The target is ribosomal RNA large subunit methyltransferase H from Alphaproteobacteria. Its binding site combines a largely hydrophobic helical surface with neighbouring loops, and an 89-residue minibinder lays two helices against it.

Target sequence: MRITFLTVGKVRQGIFKNLYEFYINRFSWDVRLKEVEPRKRGDLKTQRIDDTNRLRALIPKGASTISLDEKGNCLSSRELASWLDSKRNEGNAEIAIIIGGVNGLDQSIISTSDLVMALGRATWPHLLIRGMMAEQLYRAQQILSGHPYHKD

Starting binder sequence: GILWWQLLGLEGFRNMVRDLFEAGIDPEEAARELEKMYASLEKQFEEFKKMDNDEEARRLVEEVLEEIKEILKRMRRKAEELRRAMGLS

The predicted pose of the binder on its target:
């Protein structure tokens, strides 16, 4: 299985990068990260649409997509693991994780995503979200392997 | 209820704090940044408690918040110990 993170915002040296890399380095899956720098031109809606279009262009051909959105589904670790397993069993081993910037994602990508997730209903700092999602994917990987990391 | 949904995100944050503490990578920066995030979460959960009357969910949320707080205290103590060790040399 291959996971491609498509994110708005380049994470610099520091704790947010370390959190993300901590989990990615423990994956058994192939993981890639593609970052786009936000462009601060036009109003917020224009910036959101531009971010979204640049992320969409980077989605691997044929990939199943997960968009992170505050109004998305709050999945348990078992539910996320089951969704990933079903995609793998359908012969699709390519997953794209789409994470917007401070302006969020435009509905044009959210409405066409195969899964729309939230990380609970709390508001999270933008650069923390990729590390949180990496942790969730790591837990899902451990559930599928039967590893004791995840405790229900 | 709203607290049940928030518990999933909060448990994820707890796991990240624990794992970062156990990894020992730059505990001073980690404590500083994660303590700010904890303070924000604590405020948000005070609002969520006003909106939700589920006692079991409230208890579980409070338990996870306290666990995070204790890990962050340990992380801060480790950072202080490392600073003293560097200052003694």
């Amino acid at each position: 299985m291959r996971i491609t993170f498509l994110t708005v915002g380049k994470v610099r040296q520091g704790i947010f990068k370390n959190l993300y890399e901590f989990y990615i380095n423990r994956f058994s899956w192939d993981v890639r990260l593609k970052e786009v720098e936000p462009r601060k031109r036009g109003d917020l809606k224009t910036q959101r649409i531009d971010d979204t279009n640049r992320l969409r262009a980077l989605i691997p051909k044929g990939a199943s997509t997960i968009s992170l959105d505050e109004k998305g589904n709050c999945l348990s670790s078992r539910e996320l693991a089951s969704w990933l397993d079903s995609k793998r069993n359908e012969g699709n081993a390519e997953i794209a994780i789409i994470i917007g910037g401070v302006n969020g994602l435009d509905q044009s990508i959210i409405s066409t995503s195969d899964l729309v997730m939230a990380l609970g209903r709390a508001t999270w700092p933008h650069l923390l979200i990729r590390g949180m999602m990496a942790e969730q994917l790591y837990r899902a990987q451990q559930i599928l392997s039967g590893h004791p990391y995840h405790k229900d | 209820g709203i607290l049940w949904w928030q518990l999933l995100g909060l448990e994820g944050f707890r796991n990240m704090v624990r794992d970062l503490f156990e990894a020992g990578i730059d505990p001073e920066e980690a404590a500083r940044e994660l303590e700010k995030m904890y303070a924000s979460l604590e405020k948000q959960f005070e609002e969520f408690k006003k909106m939700d009357n589920d006692e079991e969910a409230r208890r579980l949320v409070e338990e996870v918040l306290e666990e995070i707080k204790e890990i962050l205290k340990r992380m801060r103590r480790k950072a202080e110990e490392l600073r003293r060790a560097m200052g003694l040399s």

The binder's first helix runs from the target's C74 and R121 across to its L19, F22 and Y23, while the second covers target I15 and W124. All structures and effects of mutations here are inferred by computation, not measured. Each design is made from, and compared with, the working design, initially the starting binder.

What happens with L8G/E33D, which shortens a side chain on each helix? Predicted affinity is lower. Binder L8 rests against target C74, L75 and S76, and E33 against target I15. The variant cannot be placed reliably, but either truncation could remove useful packing.

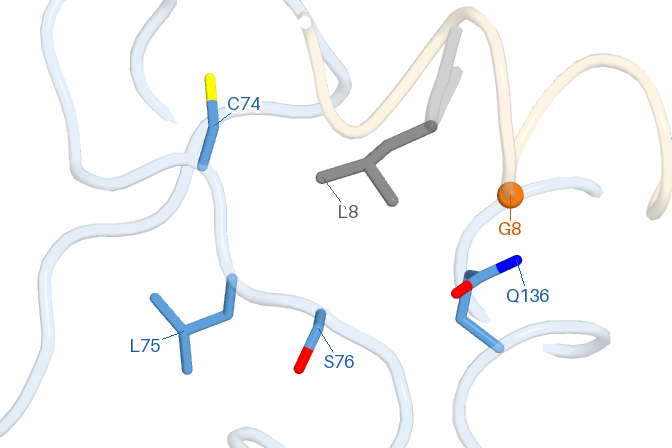
L8G near target C74, L75 and S76, with the old side chain gray, the new one orange and target residues blue. Dashes in these pictures mark polar contacts in a single prediction; a bond that most other predictions lack is treated as absent in the text.

How does I25S/L41V fare? It lowers predicted affinity. In a binder loop, I25 only grazes target N18, whereas L41 in the second helix leans on target W124. Valine may fall short of that ring, though the two mutations are not separated.

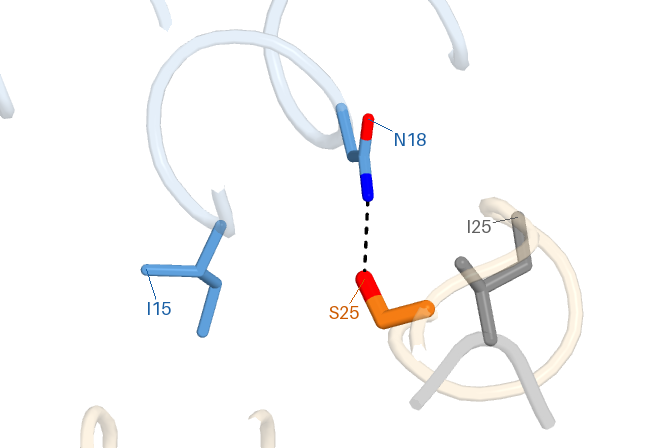
I25S beside target I15 and N18.

What about a larger residue there, L41W? Predicted affinity falls, and no dependable pose emerges. Tryptophan may be too bulky for the space that leucine fills beside target W124.

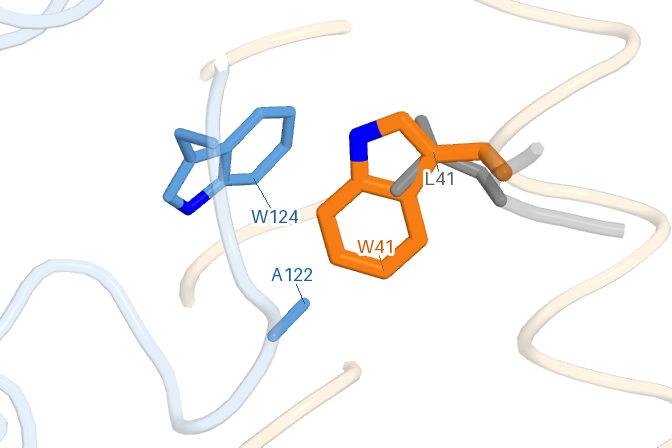
L41W with target A122 and W124.

And the combination N15K/L41W? This also has lower predicted affinity. Binder N15, in the first helix, hydrogen-bonds to target E135. Lysine could in principle pair with that acid, but it does not rescue L41W.

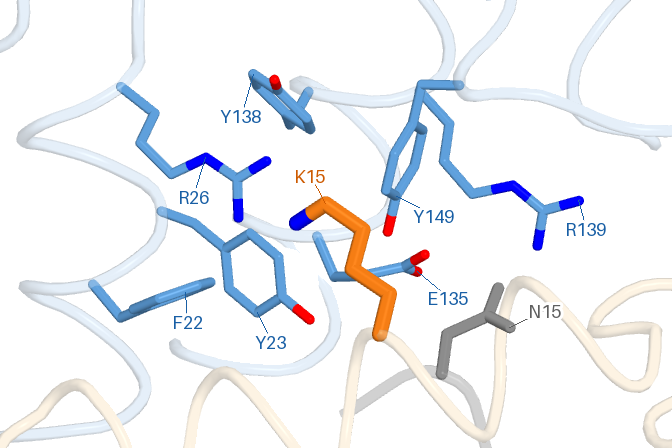
N15K overlaid on the earlier pose, near target Y23, E135 and R139.

What does M16R/F48Y do? Predicted affinity drops. Binder M16 nestles among target L19, Y23, M132 and E135, while F48 only brushes target R121 and A122. A charge in methionine's mostly nonpolar niche is a plausible cause, although neither mutation is tested alone.

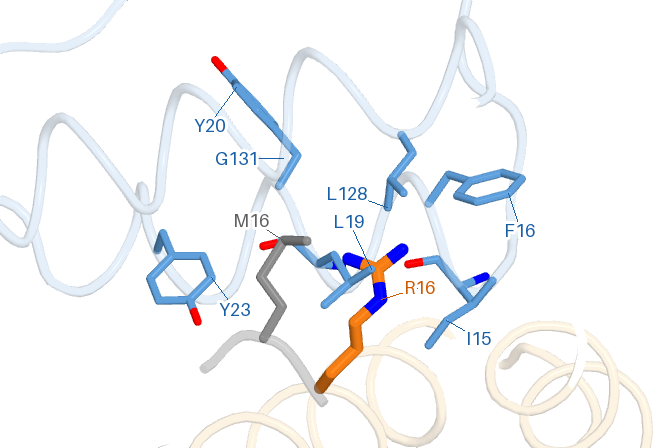
M16R overlaid on the earlier pose, near target L19, Y23 and L128.

How does the first helix take R18A/L20K? The result is lower predicted affinity. Binder R18 has no consistent target partner, but L20 sits against target I15 and L19, greasy neighbours that probably suit leucine better than lysine.

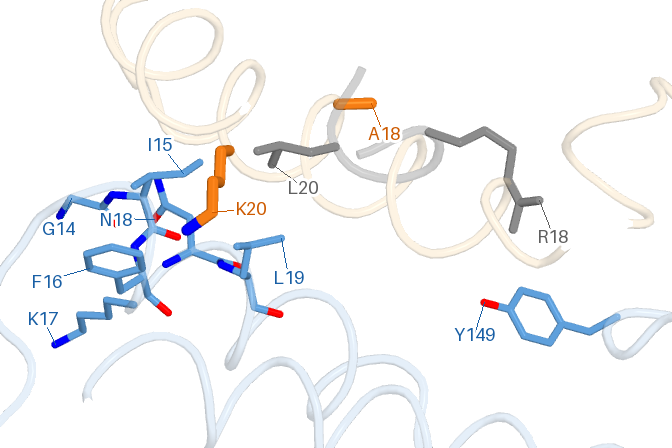
R18A/L20K overlaid on the earlier pose, with target I15, N18 and L19.

What comes of M37Y, an aromatic in the second helix? Predicted affinity is about unchanged, and the working design keeps methionine. M37 touches target W124, P125 and L128; tyrosine keeps P125 and trades the others for target F16, apparently an even exchange.

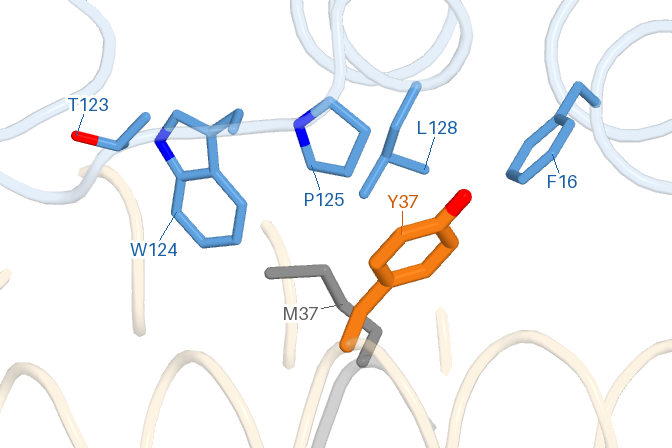
M37Y among target F16, W124, P125 and L128.

Where does N15L/M37Q lead? To much lower predicted affinity, with no trustworthy pose. Leucine cannot make asparagine's side-chain hydrogen bond to target E135, and glutamine brings a polar amide to the nonpolar patch around target W124. Both may contribute.

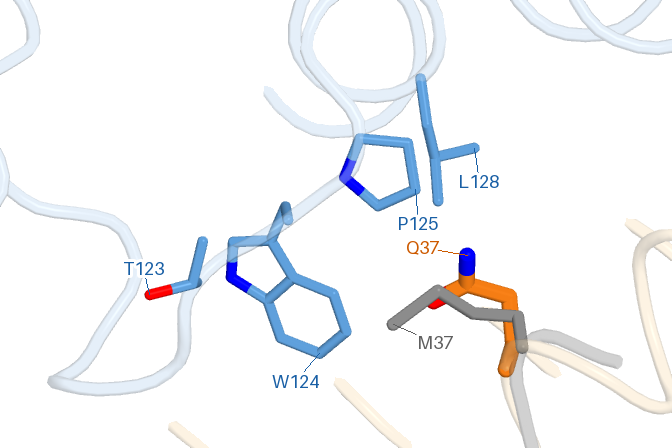
M37Q near target W124, P125 and L128.

What is the effect of L20F/E33I? Predicted affinity falls sharply. Both original residues touch target I15, and binder L20 also meets target L19. A rigid ring and a branched side chain may fit poorly here despite being hydrophobic, though their placement is uncertain.

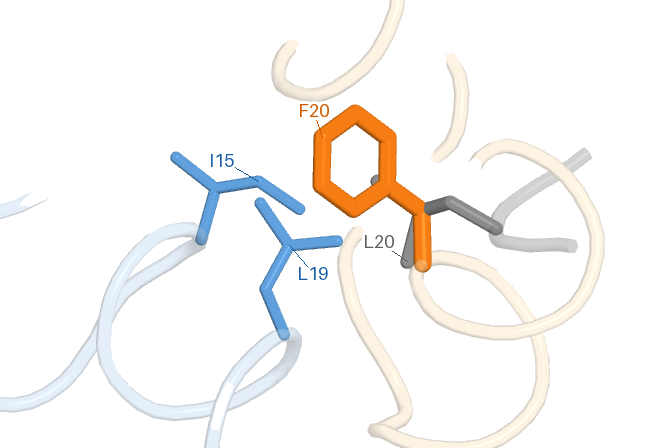
L20F overlaid on the earlier pose, beside target I15 and L19.

How does F13N/M16R compare? Its predicted affinity is lower. Binder F13 lies against target W124 and L128, so this design makes two hydrophobic contact residues of the first helix polar, probably sacrificing buried nonpolar surface.

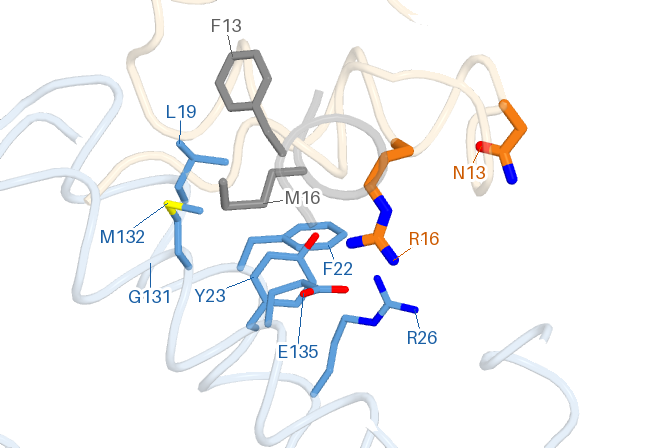
F13N/M16R overlaid on the earlier pose, near target L19, Y23 and M132.

What does E33Y do by itself? It reduces predicted affinity. Glutamate lies along target I15, and although tyrosine could in principle cover such a residue, its ring may be the wrong shape. The new pose is too uncertain to tell.

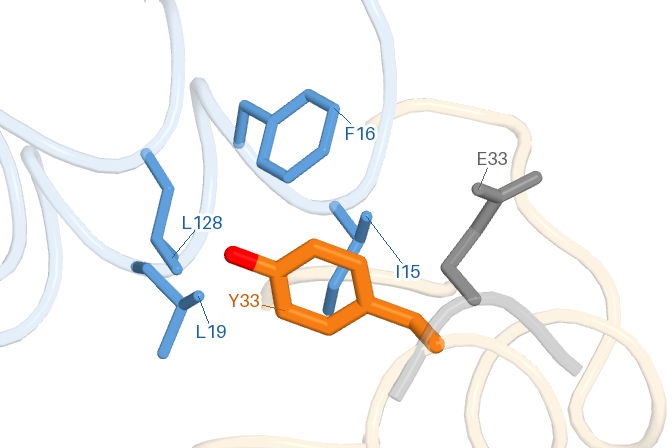
E33Y overlaid on the earlier pose, near target I15 and F16.

What about two leucines, F13L/N15L? Predicted affinity goes down. The binder gives up both its aromatic ring against target W124 and L128 and the amide that bonds to target E135, and either loss could matter.

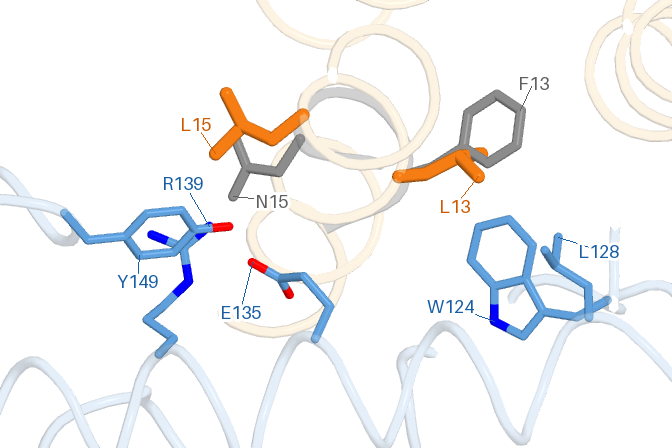
F13L/N15L with target W124, L128 and E135.

How does W5E, early in the first helix, turn out? Predicted affinity is much higher, and this becomes the working design. Like tryptophan, glutamate touches target C74 and R121, but it adds a salt bridge to the arginine. Binder I2 and F48 now settle against R121 too. Charge pairing probably helps, and removing the bulky ring may let these neighbours close in.

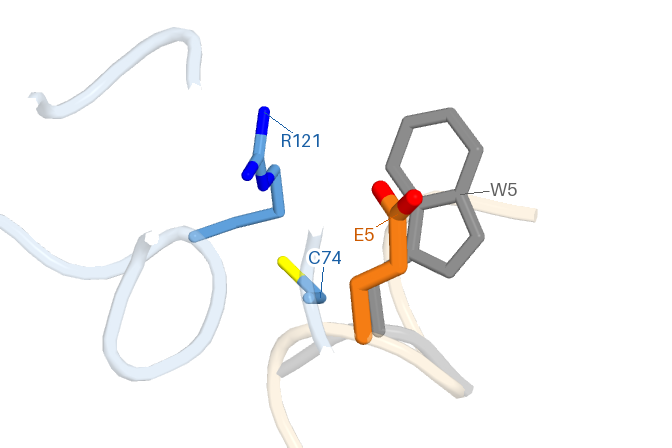
W5E beside target C74 and R121.

With E5 in place, what follows from M16G? Predicted affinity is far lower. Glycine leaves nothing to fill the space among target L19, Y23 and M132, and it may also loosen the binder's helix.

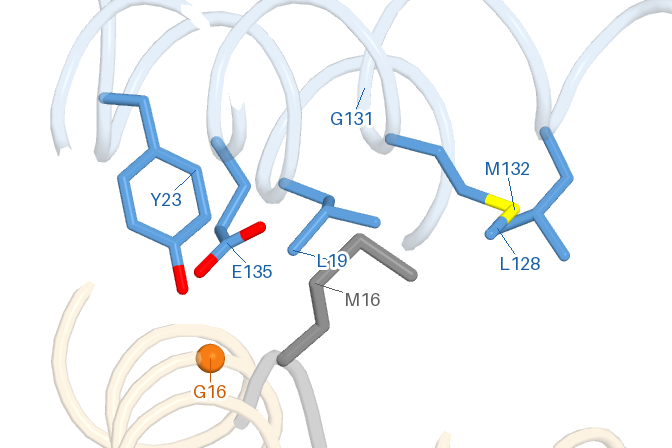
M16G overlaid on the earlier pose, near target L19, Y23 and M132.

What do two large aromatics, E5Y/F13W, bring? A steep drop in predicted affinity. Tyrosine cannot keep the salt bridge to target R121, and tryptophan may crowd target W124 and L128, where phenylalanine fits. Their separate effects are unknown.

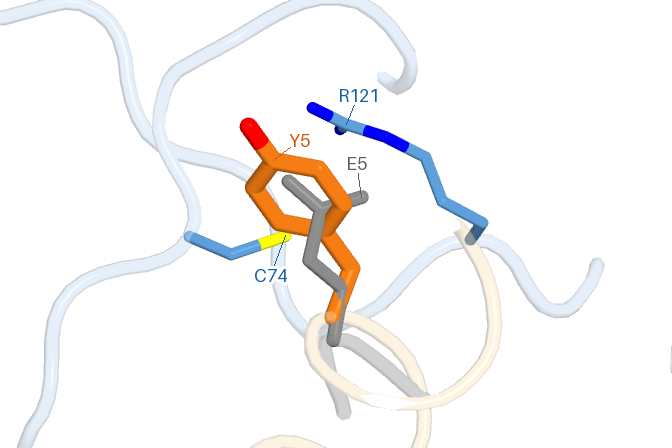
E5Y next to target C74 and R121.

How does M16H perform? Predicted affinity is much lower, and the binder has no reliable placement. Histidine's flat, polar ring seems a poor substitute for methionine against target L19 and M132.

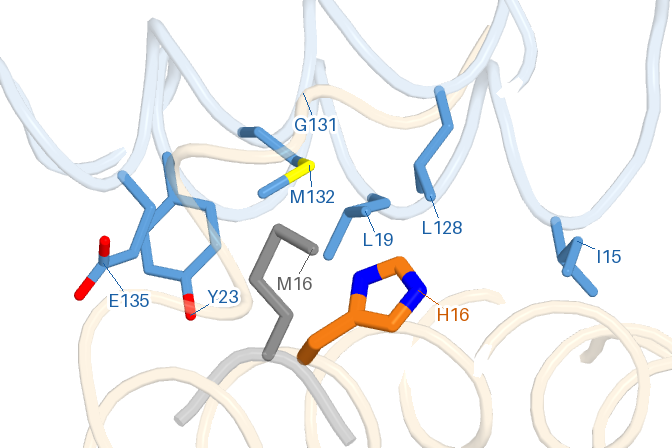
M16H overlaid on the earlier pose, among target L19, Y23 and M132.

What of two branched residues, M16I/M37V? Predicted affinity rises, and both mutations join the working design. Binder I16 retains target L19, Y23, M132 and E135, and V37 retains target W124, P125 and L128. The unchanged partners do not explain the gain. Less flexible side chains may cost less to immobilise, but neither mutation can be credited alone.

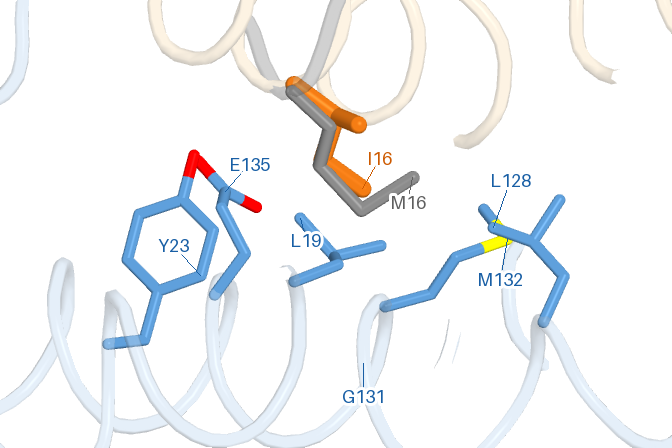
M16I among target L19, Y23, M132 and E135.

How does E33M/L41M affect the design? Predicted affinity is far lower, and the binder shifts. E33 touches target I15 and F16 in the working design, but M33 finds no lasting partner. Position 41 leaves target W124 and merely skims target I15. Binder L8, L20 and I25 also lose their respective contacts with target S76, I15 and N18, suggesting that the original pair helps seat the whole binder.

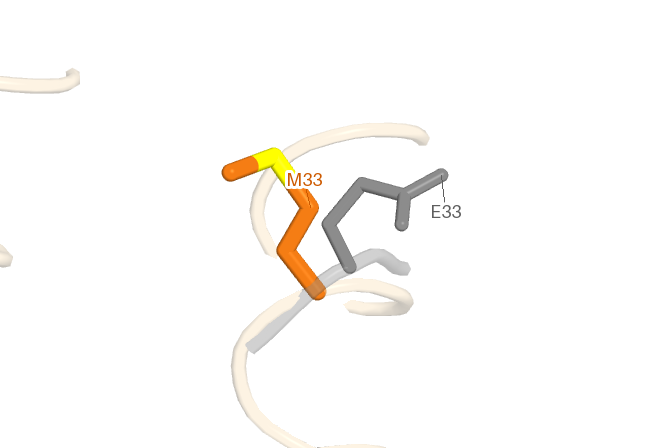
E33M, with the earlier binder laid onto the variant's pose.

The best design overall is W5E/M16I/M37V, with a confidently modelled interface and much higher predicted affinity than the start.

Final binder sequence: GILWEQLLGLEGFRNIVRDLFEAGIDPEEAARELEKVYASLEKQFEEFKKMDNDEEARRLVEEVLEEIKEILKRMRRKAEELRRAMGLS

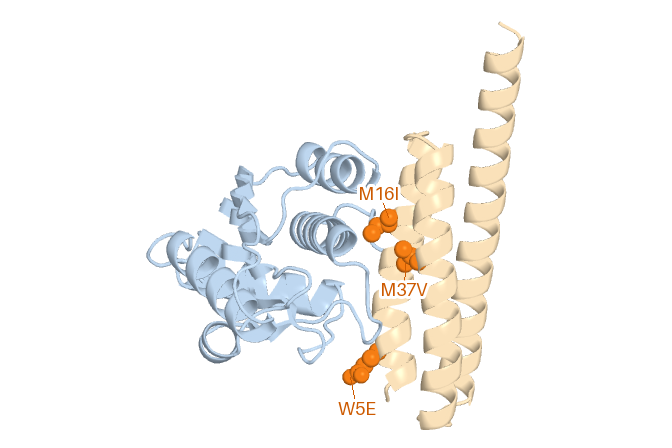
The final complex, with the target pale blue, the binder pale orange and side chains that differ from the start as orange spheres.

Against this target, the predictions favor glutamate at binder position 5, paired with target R121 and flanked by binder I2 and F48. They favor a nonpolar side chain at position 16, against target L19, Y23 and M132, and another at 37, against target W124, P125 and L128. Isoleucine with valine is the best pairing tried, though 37 also tolerates tyrosine.

Around these, the predictions favor keeping binder F13 and L41 on target W124, L20 and E33 on target I15, L8 on the target's C74 loop, and N15 bonded to target E135, although much of that evidence comes from paired mutations. They disfavor glycine or polar residues at 16, large aromatics at 5, 33 and 41, and added hydrophobicity that ignores the shape of the site.